Researcher: The target is the metal binding domain-containing protein from Bradyrhizobium.

Target sequence: MHPAAVQALFEEETKHLGPALCARRGWTMHRIDFPIINCSFNGCGRTPLRLTLTCDNWNELPPSIRLETPSGEPLRVLPPNPTGVFHAGPHHVTNLPFVCMRGSREYHTHPSHVTDYWDGCRGSSSYTIGGIMTQIWNAWLKGAG

Starting minibinder: QDRIRELLDFAERFRIMRKFTPRQQSAAKRAARKIIAENGGTGSREELVADFLEVLRDLARFN

Modeller: All structures and binding outcomes here are computer predictions, not measurements.

Researcher: The first design makes the binder swaps D51→E and V55→F in helix 3. D51 grazes the target's H2, while V55 rests against H2 and A5. Does the pair help or hurt?

Modeller: It hurts predicted binding, and the binder has no reliable placement. Phenylalanine may be too bulky for the space valine fills, though the two swaps cannot be separated. The starting design remains the current lead.

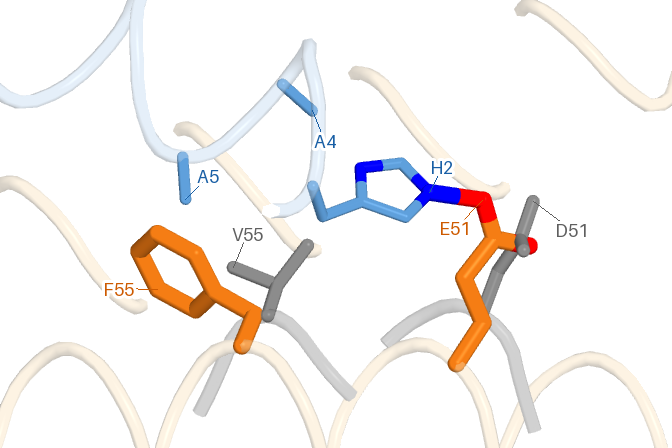
V55→F and D51→E, with old side chains in gray, new ones in orange, and target residues H2, A4 and A5 in blue. Here and below, any dashes link polar atoms that lie close in one sampled model; only those that persist from model to model count as bonds in the text.

Researcher: The binder's D58, in helix 3, touches target M1 and hydrogen bonds to the backbone of H2. How would binding shift with D58→V?

Modeller: It is predicted to weaken, with no dependable bound arrangement. Valine's side chain cannot make that hydrogen bond and may be too short to compensate with other contacts. We keep D58.

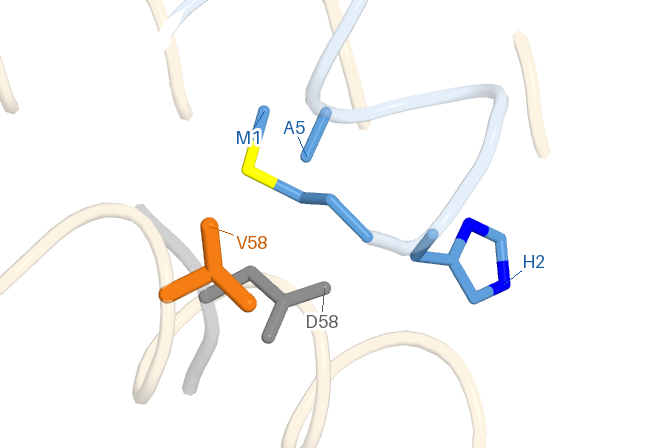
D58→V beside target M1, H2 and A5.

Researcher: Characterise the outcome of R30→H, L59→V and F62→L together. In binder helix 2, R30 lies against target A8 and forms salt bridges with E11 and E12, close to the like-charged K15. L59 in helix 3 touches target L9, and the loop residue F62 meets target M1, L9, N59 and R122.

Modeller: Predicted binding is impaired, and the new contacts are uncertain. Histidine is shorter than arginine and mostly neutral, so it probably gives up the salt bridges. The smaller side chains at 59 and 62 could also contribute. The current lead stands.

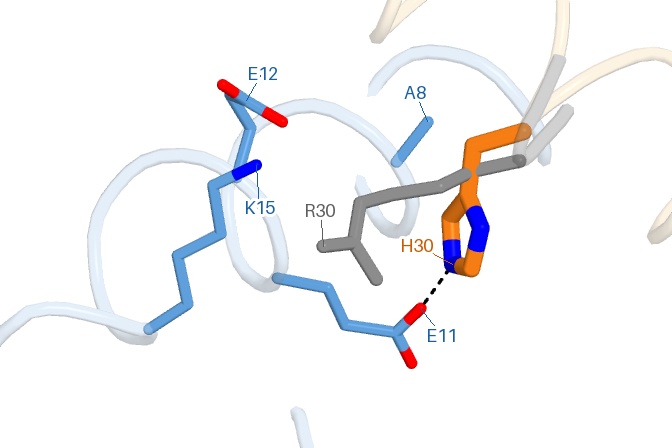
R30→H beside target A8, E11, E12 and K15.

Researcher: If we introduce R23→E, R30→L and E54→M, should we expect improvement? Binder R23, in helix 2, touches target E12 and pairs with E13. R30 pairs with target E11 and E12, and E54 in helix 3 leans on target H2.

Modeller: No, expect a decline. No convincing complex emerges, so these swaps are dropped. Reversing one positive charge and removing another plausibly suits the target's run of glutamates poorly, although no single swap can be blamed.

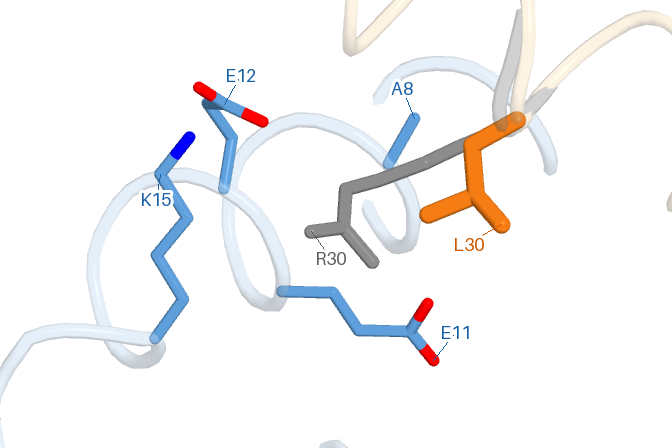
R30→L overlaid on the earlier design's pose, with target A8, E11, E12 and K15.

Researcher: Binder A27, in helix 2, sits against target A8. In deciding what to keep, should we expect A27→K to bind worse than the current lead?

Modeller: Yes, it is predicted to be worse, and its position on the target is unresolved. Despite the glutamates nearby, a long, charged lysine probably fits badly against this nonpolar spot. A27 stays.

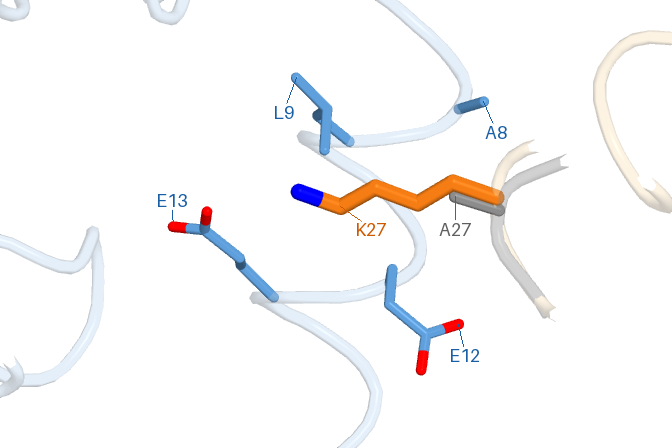
A27→K overlaid on the earlier design's pose, with target A8, L9, E12 and E13.

Researcher: Would S26→N with D58→F count as affinity maturation? Binder S26, in helix 2, hydrogen bonds to target E12, and D58 engages target M1 and the H2 backbone.

Modeller: No, predicted affinity stays about flat. N26 keeps the bond to E12 and packs against it, while F58 trades aspartate's contacts for target A5 and V6. Binder A27 gains target L9, but R23, A31 and E54 lose their packing against target E12, A4 and H2, respectively. Gains and losses may cancel, and the current lead is unchanged.

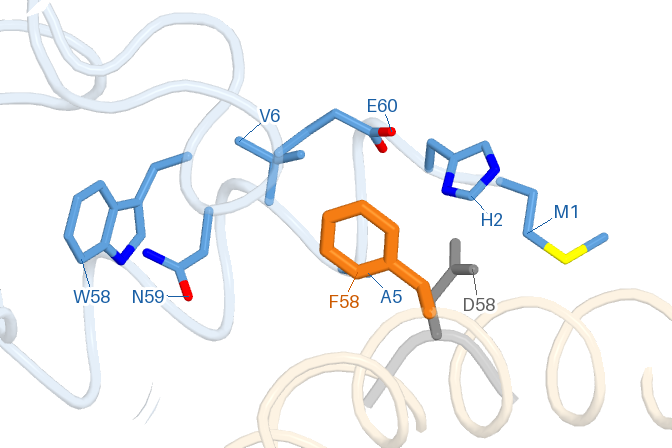
D58→F among target residues including M1, H2, A5 and V6.

Researcher: Binder A31, in helix 2, contacts target A4, and D51 brushes target H2. Does A31→L with D51→L help or hurt?

Modeller: It hurts in the prediction, leaving no trustworthy pose. Facing alanines let helices approach closely, and leucine might wedge them apart, though D51→L could matter too. Neither is kept.

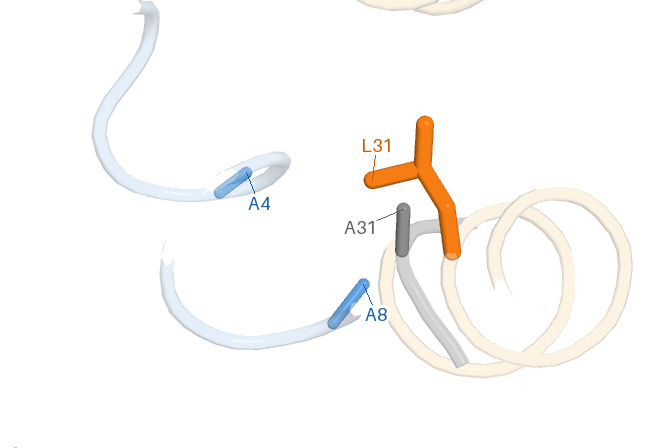
A31→L beside target A4 and A8.

Researcher: R18 lies in a binder loop, without lasting contact with the target. How would binding shift with R18→A?

Modeller: It is predicted to strengthen. A18 has no stable target contact either. Elsewhere, binder F62 picks up target E60, and R23 stops packing against target E12. These contacts do not explain the gain, but R18→A enters the current lead.

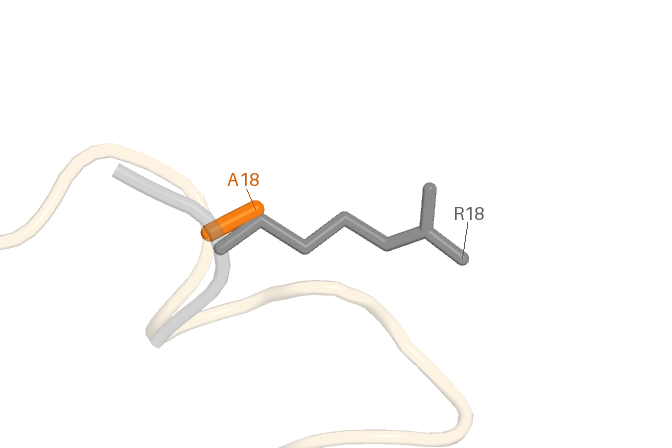
R18→A, with no target residue near enough to draw.

Researcher: Binder K34, in helix 2, touches target Q7 and forms a salt bridge with E11. Characterise the outcome of K34→L.

Modeller: Predicted binding improves, and the swap carries forward. L34 nestles against target Q7 and A8, while binder F62 shifts from target E60 to L9. Binder A27 loses target A8, and neither position 30 nor 34 now forms a salt bridge with target E11. Nonpolar packing seems worth more here than charge pairing, which competes with water.

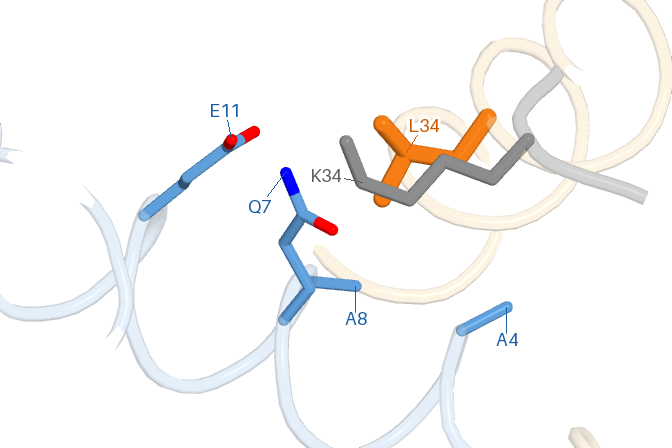
K34→L beside target A4, Q7, A8 and E11.

Researcher: If we introduce L34→S, replacing that leucine against target Q7 and A8, should the binder improve?

Modeller: No, expect a decline. S34 only skims Q7. Binder A27 regains target A8, F62 returns from target L9 to E60, and R61 loses its salt bridge with target E60. This suggests that leucine's nonpolar bulk matters, beyond simply removing lysine's charge. L34 stays.

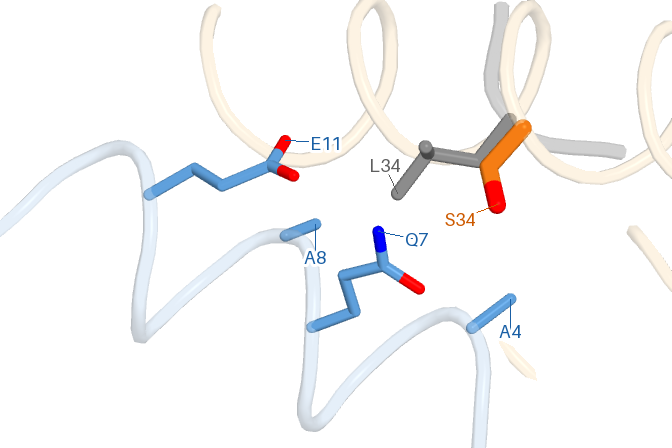
L34→S beside target A4, Q7, A8 and E11.

Researcher: Binder D51 lightly touches target H2, and F62 now rests on target L9 and N59. Should a design with D51→H and F62→V bind worse than the current lead?

Modeller: No, it is predicted to bind better, so both swaps are kept. H51 hydrogen bonds to target H2, V62 retains L9, and binder R61 no longer sits near the like-charged target R122. The new bond and reduced repulsion could each help, but neither swap is tested alone.

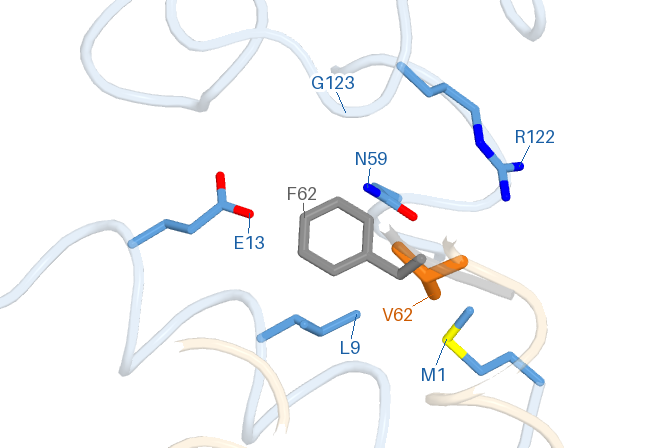
F62→V among target residues including M1, L9, N59 and R122.

Researcher: Would R30→P with E54→I mature affinity? Binder R30 lies across target A8, E11 and E12, pairing with E12, while E54 contacts target H2.

Modeller: No, predicted affinity erodes sharply, and no credible docking remains. Proline cannot form the salt bridge and lacks the backbone hydrogen a helix needs, so it may distort helix 2. The share due to E54→I is unknown. The current lead holds.

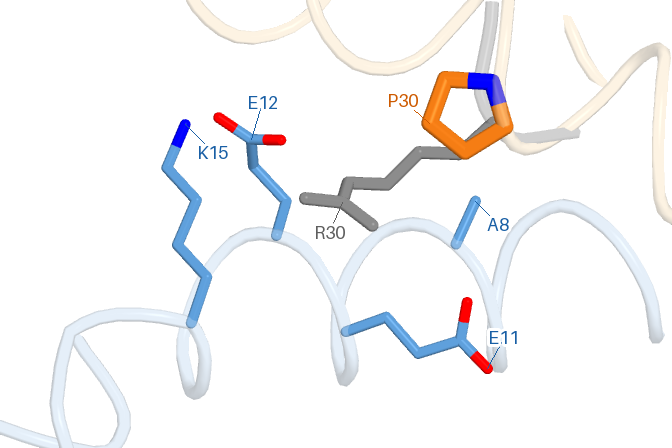
R30→P overlaid on the earlier design's pose, with target A8, E11, E12 and K15.

Researcher: In binder helix 2, A27 now only just reaches target A8, L9 and E12, and N39 has no consistent contact. Does A27→V with N39→Y help or hurt?

Modeller: It helps predicted binding, and this becomes the current lead. V27 packs against all three residues, while Y39 merely grazes target H2. Valine plausibly fills a small gap left by alanine, though tyrosine may contribute.

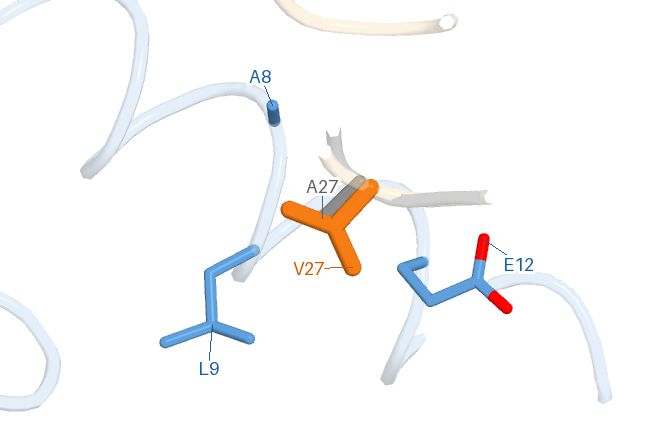
A27→V beside target A8, L9 and E12.

Researcher: How would binding shift with R23→H and V27→M? Binder R23 forms a salt bridge with target E13, and V27 fits against target A8, L9 and E12.

Modeller: It is predicted to weaken greatly. H23 touches target E12 but loses the salt bridge, and M27 keeps L9 and E12 but loses A8. Binder L59 gains target A5, while I35 loses target A4. The missing charge, an overlong side chain at 27, or both could be responsible. Neither swap is retained.

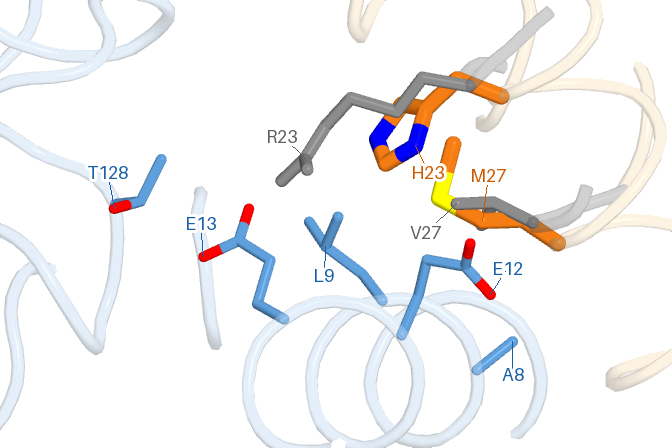
V27→M and R23→H near target A8, L9, E12 and E13.

Researcher: Binder I4 in helix 1, and Q24 and Q25 in helix 2, make no sustained target contact. With I4→V, Q24→K and Q25→R, should we expect improvement?

Modeller: Yes, improvement is expected, and all three join the current lead. None holds a target contact, though binder L59 now packs against target L9. Added positive charge might complement the acidic target helix from a distance, but the contacts leave the cause unclear.

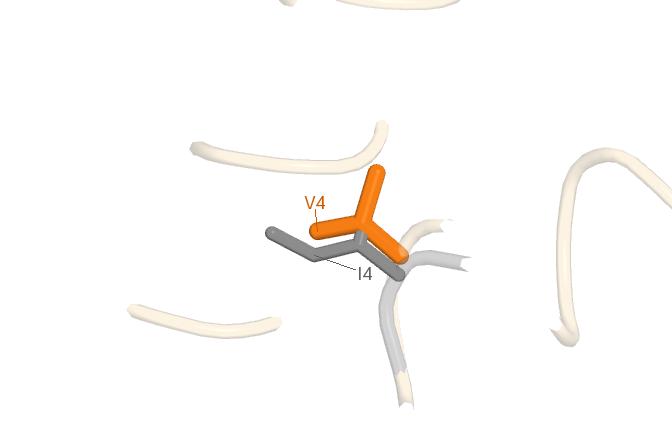
I4→V, with no target residue within drawing range.

Researcher: Would L34→N, H51→Q and E54→D mature affinity? Binder L34 covers target A4, Q7 and A8, H51 hydrogen bonds to target H2, and E54 rests against that same histidine.

Modeller: No, they erode predicted affinity and are dropped. N34 keeps A4 and Q7 but loses A8, Q51 preserves the hydrogen bond, and the shorter D54 scarcely reaches H2. Binder A31 also loses target A4. Poorer packing is a likely cause, consistent with the serine result at 34, though these swaps are not separated.

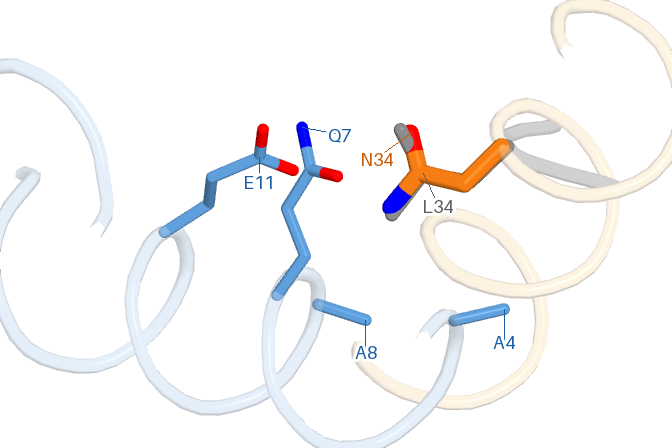
L34→N beside target A4, Q7, A8 and E11.

Researcher: Which design is best overall?

Modeller: The one carrying I4→V, R18→A, Q24→K, Q25→R, A27→V, K34→L, N39→Y, D51→H and F62→V. Its predicted binding is far better than the starting design's, and its interface is modelled with confidence.

Final sequence: QDRVRELLDFAERFRIMAKFTPRKRSVAKRAARLIIAEYGGTGSREELVAHFLEVLRDLARVN

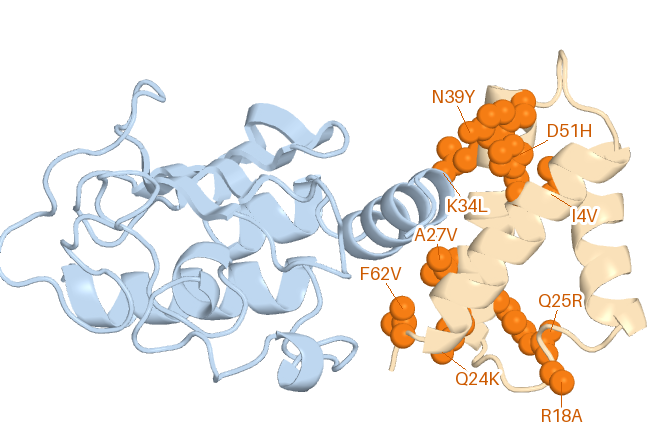
The whole final complex, with the target pale blue, the binder pale orange, and side chains that differ from the start as orange spheres.

Researcher: What does this target want from a binder?

Modeller: The predictions favor closely fitted nonpolar side chains against the target's A4, A5, A8 and L9. Binder helix 2 supplies V27, A31, L34 and I35, and helix 3 adds V55 and L59. Leucine at 34 has the most direct support, outperforming both lysine and serine in single swaps.

Around that patch, they favor polar partners. Binder R23 and R30 form salt bridges with target E13 and E12, respectively, and S26 hydrogen bonds to target E12. Binder H51 and D58 hydrogen bond to target H2, with E54 packed alongside.

They disfavor lysine at 27, serine at 34 and valine at 58. Combined swaps also caution against losing the arginines at 23 and 30, putting proline in helix 2, lengthening 27 to methionine, or enlarging 31 and 55. Positions outside the interface deserve attention too, since swaps there can improve predicted binding without touching the target.